# Shaping a minibinder against a conserved crenarchaeal protein

The target was a conserved crenarchaeal protein from Thermoprotei. Its binding site spanned helices and neighboring loops, mixing isoleucines and aromatic residues with charged side chains.

Target sequence: MAVVDASVVIKWYTKEEYSDDANRLKRAYSEGLVDLKAPCILPFEVINGLKYTYNLGEEELVIISKILDDFQITYYSFFDTEEIITFSMKYGITIYDSAYITLGKTLGEEVYTADEKLLRKVRSLQWAKHIKDFKI

The starting design, a helical minibinder of 66 residues: GLSPKEKVKIVLRAIRDAYKVARSRGIGDVAKEAKRLFLEYRAKNADLLADDPEDAADLAEILDLQ

Backbone model:
Amino acid sequence: MAVVDASVVIKWYTKEEYSDDANRLKRAYSEGLVDLKAPCILPFEVINGLKYTYNLGEEELVIISKILDDFQITYYSFFDTEEIITFSMKYGITIYDSAYITLGKTLGEEVYTADEKLLRKVRSLQWAKHIKDFKI
Amino acid sequence: GLSPKEKVKIVLRAIRDAYKVARSRGIGDVAKEAKRLFLEYRAKNADLLADDPEDAADLAEILDLQ
Repeated sequence: MAVVDASVVIKWYTKEEYSDDANRLKRAYSEGLVDLKAPCILPFEVINGLKYTYNLGEEELVIISKILDDFQITYYSFFDTEEIITFSMKYGITIYDSAYITLGKTLGEEVYTADEKLLRKVRSLQWAKHIKDFKI
Repeated sequence: GLSPKEKVKIVLRAIRDAYKVARSRGIGDVAKEAKRLFLEYRAKNADLLADDPEDAADLAEILDLQ
């Protein structure tokens, strides 16, 4: 079981640094070895990142939104909000980033990200890991 | 920024990945829709994909050609 963020999901489709590591997680999910979980904001963050960082057009974003909707990631909405706020304030991270970190704590699962700025801020938290460290 | 070809390939990879996951996990309706969408989007952009080895490999997988 693993919590995944948008930085990892986007790397499934782009050929950039850590894409091979992100694809290992995707393959494990495809083979039924892990289930993927995220806060419900994940699809919004993926689409927004593809729009602004990769300049995808409307048709492309609509297609990818439909694909993400069909991908069987388990989404969590509006959970543990007091703890999300507490983590956000304590580690100086956004509410959005804190939702991912808090979900990992609540579920007792690893959180995988390629966002090194986030990882620097939460480095004392043992369940927050770089996607390069994903192992079956 | 990315070239038009690179943007098309990002989209095709996303659809291909959804097809593979749905097939592997036994979700036939999703796999069928992803296959249809792959072929439709690919056809609209075929001029950008001429002689692209990744496109050829993905197409073979989508069509189940050995």

Structures and outcomes alike were computed, so every verdict on binding is a prediction, not a measurement. Each variant carried one or two replacements in the best binder so far, called the template, which changed only when a variant scored above it.

1. Ile15→Tyr altered a residue in the binder's first helix that rested against target Ile63 and Ile67. The variant scored below the template. No reliable bound arrangement emerged, possibly because the ring was too bulky to sit against those isoleucines.

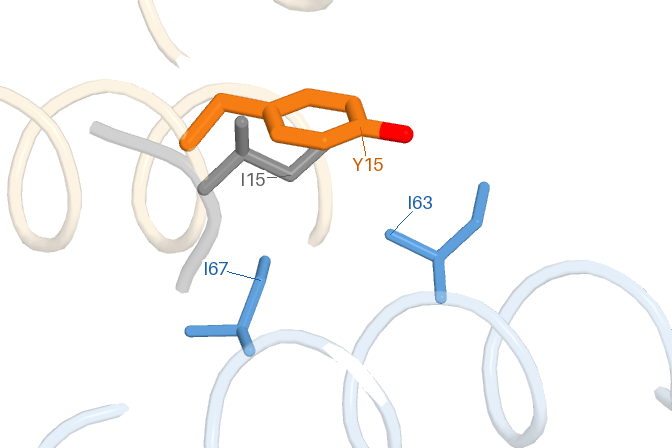
Ile15→Tyr, with the old side chain in gray, the new one in orange, and target Ile63 and Ile67 in blue. Throughout, dashed lines are the polar contacts of just the one model drawn; the discussion ignores those that don't recur across predictions.

2. Ser24→Arg replaced a serine that hydrogen-bonded to the backbone of target Ser30. Predicted affinity was about the same. Arginine lay against Ser30 and also hydrogen-bonded to it, apparently an even trade.

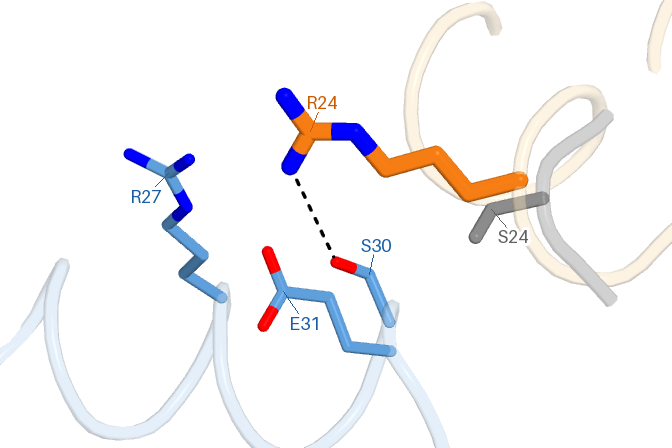
Ser24→Arg beside target Arg27, Ser30 and Glu31.

3. Leu37→Asp, in the binder's second helix, changed a side chain that touched target Ile63. It was predicted to impair binding. The binder could not be placed with confidence; a charge probably suited this oily patch poorly.

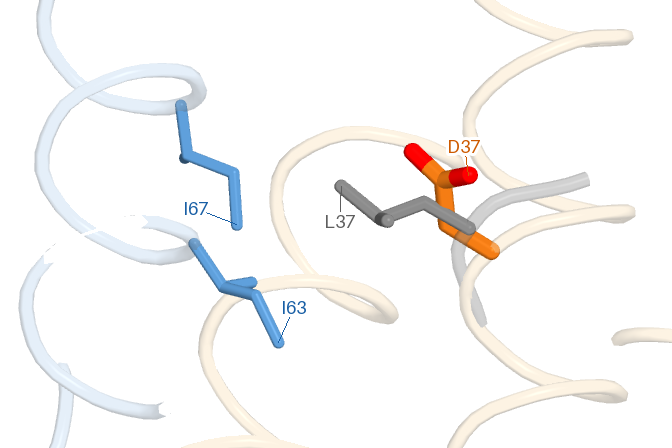
Leu37→Asp with target Ile63 and Ile67.

4. Ile15→Phe put a nonpolar ring where isoleucine met target Ile63 and Ile67. Predicted affinity was far lower. As with tyrosine, the pose was uncertain, suggesting that the ring's bulk mattered more than the hydroxyl.

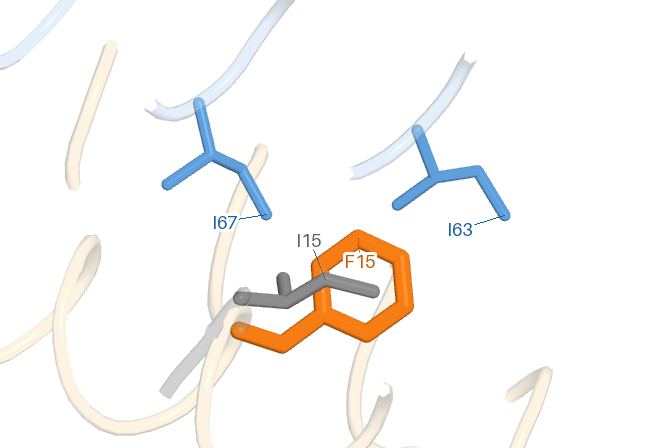
Ile15→Phe with target Ile63 and Ile67.

5. Val11→Ile added a carbon to a first-helix residue lying against target Glu60 and Ile63. The variant scored about level with the template. Isoleucine also reached target Ile64, but contacts with target Thr14, Tyr54 and Asn55 were lost elsewhere, perhaps cancelling the gain.

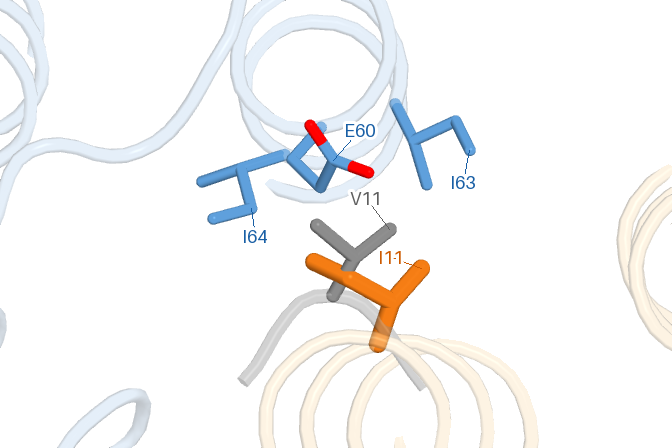
Val11→Ile near target Glu60, Ile63 and Ile64.

6. Ile27→Gln changed a loop residue touching target Gln72, while Val30→Ile changed a second-helix residue touching target Asp70. Together they were predicted to improve binding, and both entered the template. The glutamine only grazed Gln72, and the new isoleucine stayed against Asp70. Binder Ser24 and Arg25 both gained contact with target Ser30, so a subtle resettling may have helped, though neither replacement could be credited alone.

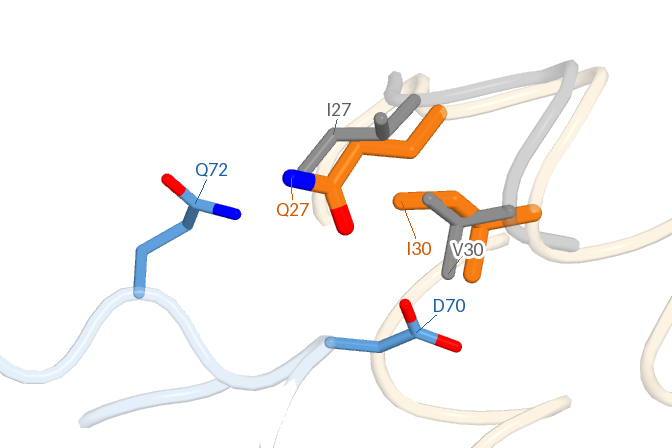
Ile27→Gln and Val30→Ile with target Asp70 and Gln72.

7. Ala18→Glu was paired with Arg25→Leu, both in the first helix. The alanine had touched target Ile67; the arginine had lain against target Tyr29 and Ser30, hydrogen-bonding to the Tyr29 backbone. The pair scored below the template. Glutamate sat close to the similarly charged target Asp70, and leucine kept the packing without the hydrogen bond. Either could explain the drop.

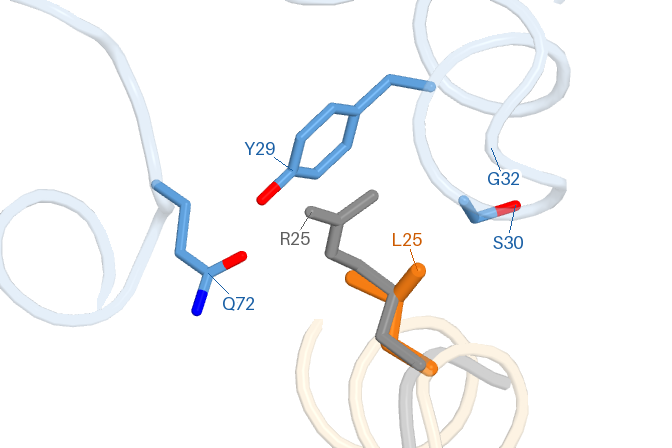
Arg25→Leu beside target Tyr29, Ser30, Gly32 and Gln72.

8. Ser24→Lys came with Glu33→Arg. The serine had hydrogen-bonded to target Ser30, whereas the second-helix glutamate had no lasting target partner. This combination was predicted to boost binding and was carried forward. Lysine formed a salt bridge with target Glu31, and arginine formed another with target Asp70. Matching these acidic residues probably helped, although the separate contributions were unknown and arginine at binder position 24 had earlier brought no gain.

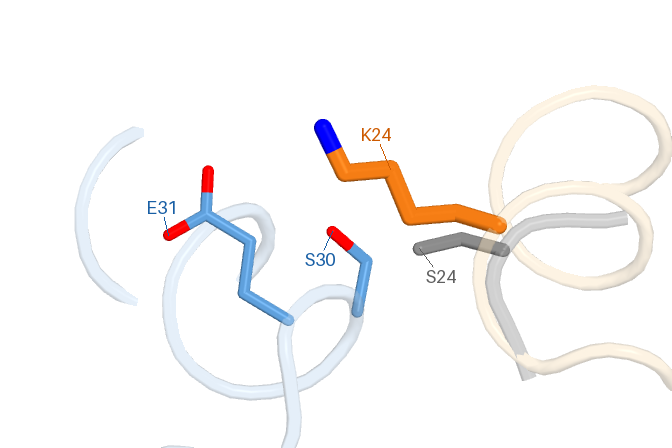
Ser24→Lys with target Ser30 and Glu31.

9. Arg25→Asn shortened the residue bonded to the backbone of target Tyr29, and Lys44→Arg changed the second-helix salt-bridge partner of target Glu59. The variant scored far below the template. The bridge survived, but asparagine made no steady target contact, making the lost reach at binder position 25 the likelier cause.

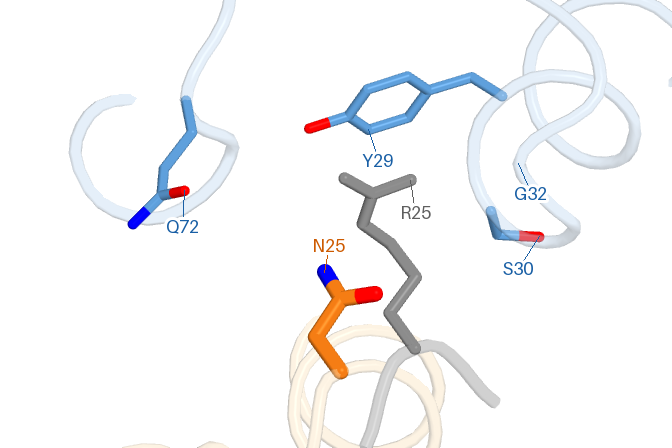
Arg25→Asn with target Tyr29, Ser30, Gly32 and Gln72.

10. Val11→Ala trimmed the side chain facing target Glu60 and Ile63. Predicted affinity was higher, and this became the template. Alanine kept both partners, while binder Lys7 gained contact with target Glu60 and binder Ile10 traded target Tyr13 for Leu56. A smaller residue may have let the helix settle more comfortably.

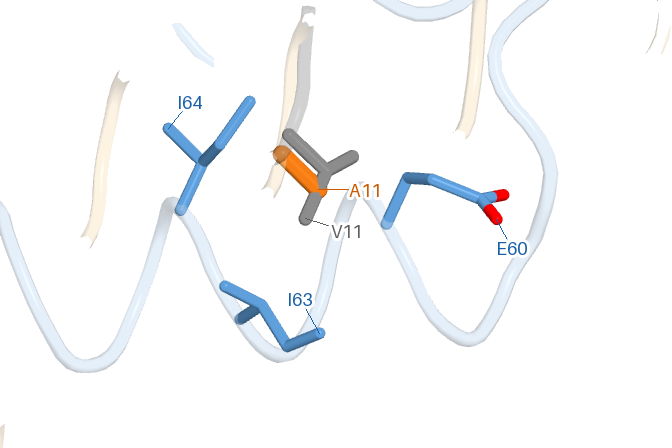
Val11→Ala near target Glu60, Ile63 and Ile64.

11. Leu2→Val altered a loop residue touching target Tyr54, and Ala14→Met a first-helix residue touching target Tyr13. The pair was predicted to diminish binding sharply. Valine kept its partner, and methionine extended to target Ile64, Ile67 and Leu68. However, binder Lys7 lost target Glu60 and binder Ala11 lost target Ile63, hinting that methionine disturbed the helix's fit, though the valine may have contributed.

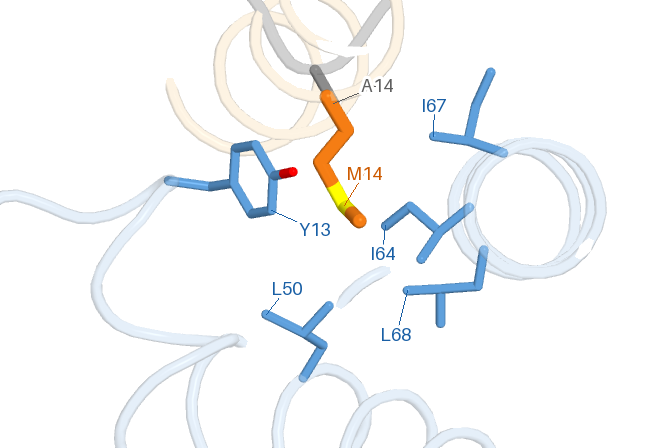
Ala14→Met among target Tyr13, Leu50, Ile64, Ile67 and Leu68.

12. Ala14→Trp changed the same neighbor of target Tyr13, this time alone. It scored below the template. Tryptophan reached a hydrophobic cluster including target Val46, Leu50 and Leu68, yet binder Lys7 and Ala11 lost the same contacts as in the methionine variant. Filling this space seemed to cost more along the helix than it returned.

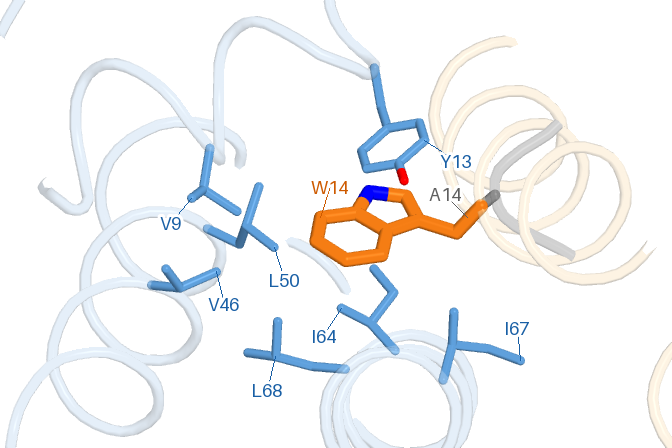
Ala14→Trp among target Tyr13, Val46, Leu50, Ile64, Ile67 and Leu68.

13. Ile15→Ala left only a methyl group where isoleucine had met target Ile63 and Ile67. The variant scored above the template and took its place. Alanine just brushed Ile67, while binder Lys7 regained packing against target Asn55 and binder Leu37 switched from target Ile63 to Lys66. Together with the aromatic variants, this suggested that clearance here mattered more than direct contact.

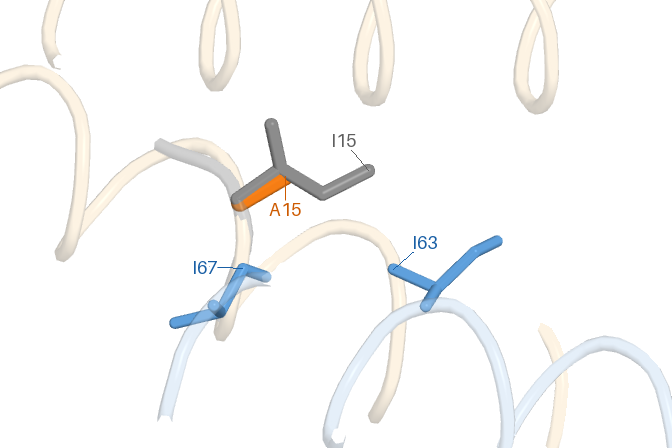
Ile15→Ala with target Ile63 and Ile67.

14. Ala11→His introduced a polar ring where alanine touched target Glu60 and Ile63. Predicted affinity was much lower. The binder shifted, with histidine meeting target Tyr13 and Ile64, and binder Lys7 leaving target Asn55 and Leu56. The ring probably could not fit the earlier arrangement.

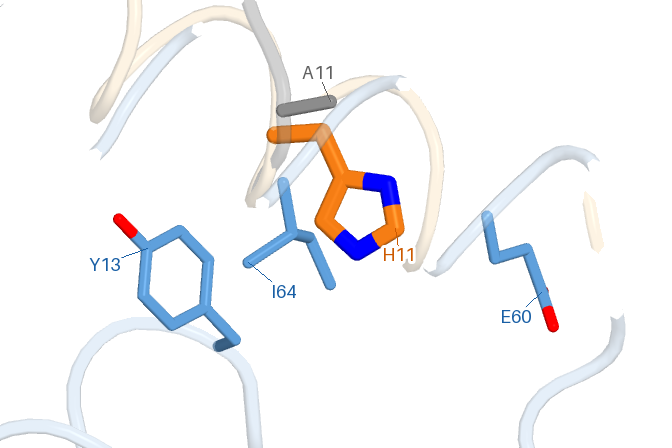
Ala11→His, with the old binder laid onto the new pose, near target Tyr13, Glu60 and Ile64.

15. Lys7→Thr was combined with Arg25→Gln. From opposite ends of the first helix, the old residues had hydrogen-bonded to the backbones of target Asn55 and Tyr29, respectively. The combination was predicted to impair binding severely. Threonine touched only target Leu56, while glutamine kept the Tyr29 hydrogen bond but no longer packed against that residue. Lost side-chain length at either end may have been responsible.

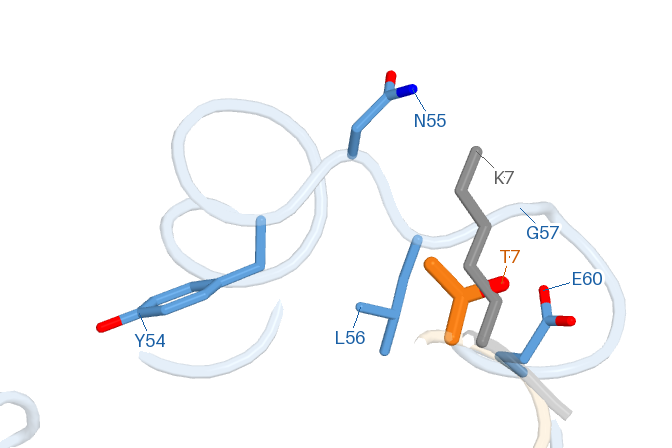
Lys7→Thr beside target Tyr54, Asn55, Leu56, Gly57 and Glu60.

16. Ala18→Met enlarged a residue touching target Ile67, and Asp47→Glu changed one with no steady target contact. Predicted binding was essentially unchanged, and neither was kept. Methionine added contacts with target Asp70 and Phe71, while glutamate remained unengaged. Binder position 18 apparently had room to spare, with no evident reward for filling it.

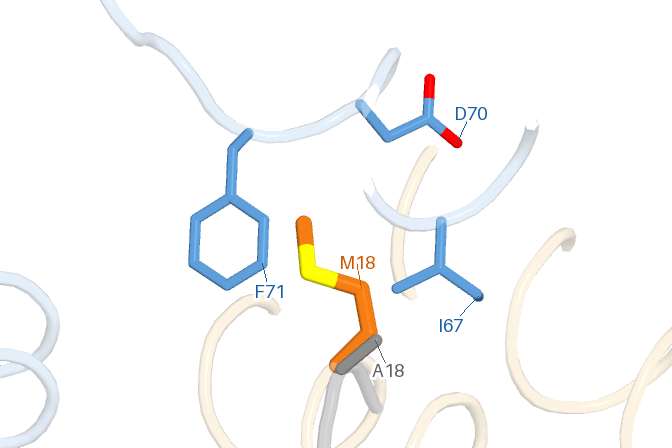
Ala18→Met with target Ile67, Asp70 and Phe71.

17. Arg25→Glu reversed the charge of the residue against target Tyr29 and Ser30, while Lys44→Thr replaced the partner of target Glu59. This variant scored far below the template. Glutamate only skimmed target Ser30 and Glu31, threonine found no partner, and binder Asp17 lost its salt bridge to target Lys26. Any of these losses could have contributed.

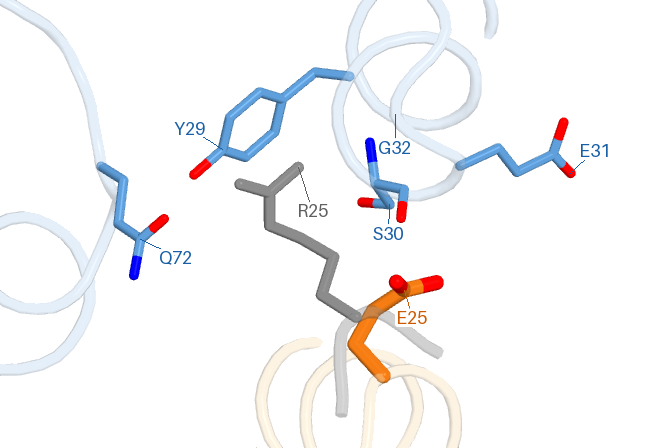
Arg25→Glu near target Tyr29, Ser30, Glu31, Gly32 and Gln72.

18. Ile10→Asn placed an amide where the first helix pressed against target Tyr13 and Leu56. It was predicted to diminish binding. Asparagine scarcely reached Tyr13 and lost Leu56, suggesting that this patch preferred a hydrophobic partner.

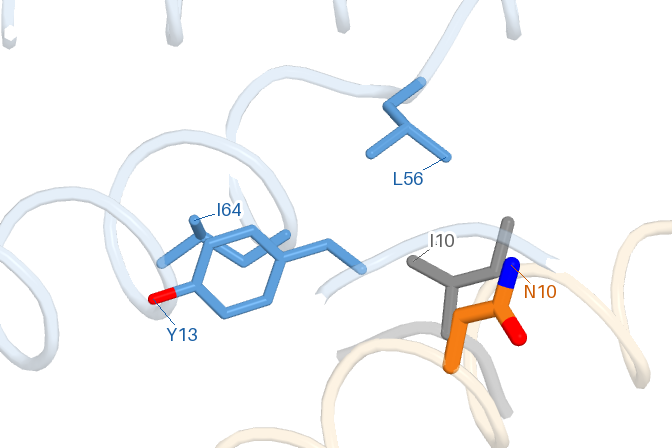
Ile10→Asn with target Tyr13, Leu56 and Ile64.

19. Ala11→Leu lengthened the side chain against target Glu60 and Ile63. Predicted affinity was far lower. Leucine added target Ile64, but binder Lys7, Ile10 and Tyr41 lost packing against target Asn55, Leu56 and Glu60, respectively. As with isoleucine and histidine, reaching Ile64 seemed to come at the expense of other contacts.

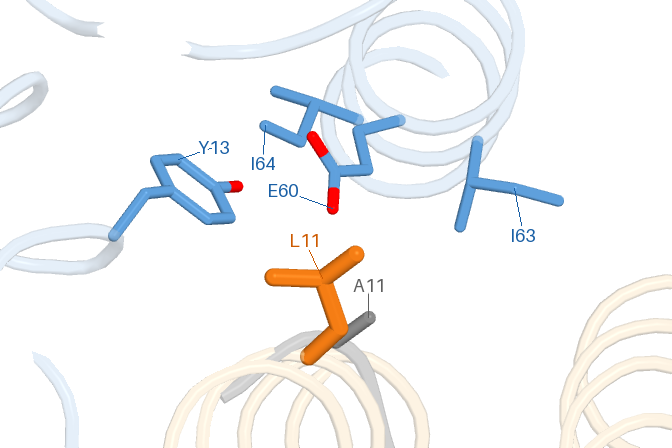
Ala11→Leu, with the old binder laid onto the new pose, near target Tyr13, Glu60, Ile63 and Ile64.

The best design was variant 13, which scored far above the start and had a confidently predicted interface. It carried Val11→Ala, Ile15→Ala, Ser24→Lys, Ile27→Gln, Val30→Ile and Glu33→Arg.

Final sequence: GLSPKEKVKIALRAARDAYKVARKRGQGDIAKRAKRLFLEYRAKNADLLADDPEDAADLAEILDLQ

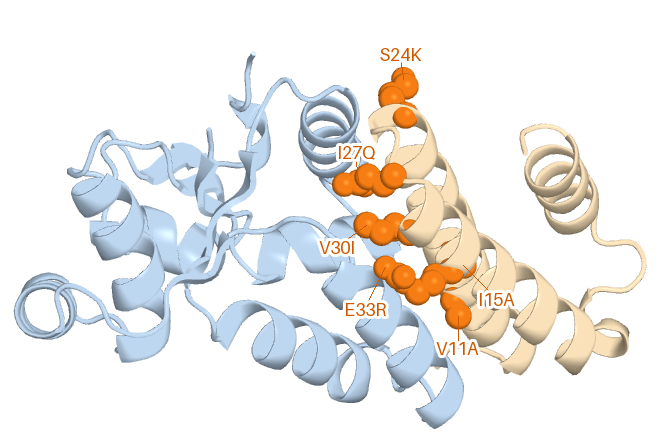
The final complex, with the target in pale blue, the binder in pale orange, and side chains that differ from the start as orange spheres.

Against this target, the predictions favored a first helix with small residues in the middle of its binding face and long ones toward the ends. Alanine did best at binder positions 11, 14 and 15, facing target Ile63, Tyr13 and Ile67, while binder position 10 preferred hydrophobic isoleucine to asparagine. Binder Lys7 and Arg25 reached the target backbone at Asn55 and Tyr29. Every variant that replaced either scored below its template, although each carried a second replacement.

Around that core, the favored design matched charges: binder Lys24, Arg33 and Lys44 paired with target Glu31, Asp70 and Glu59, and binder Asp17 with target Lys26. Its second helix also supplied packing through Ile30, Leu37 and Tyr41. The predictions argued against aromatic rings at binder positions 14 and 15, leucine or histidine at 11, aspartate at 37 and, less certainly, an acid at 18. Above all, they discouraged adding bulk at the center merely to touch more of the target.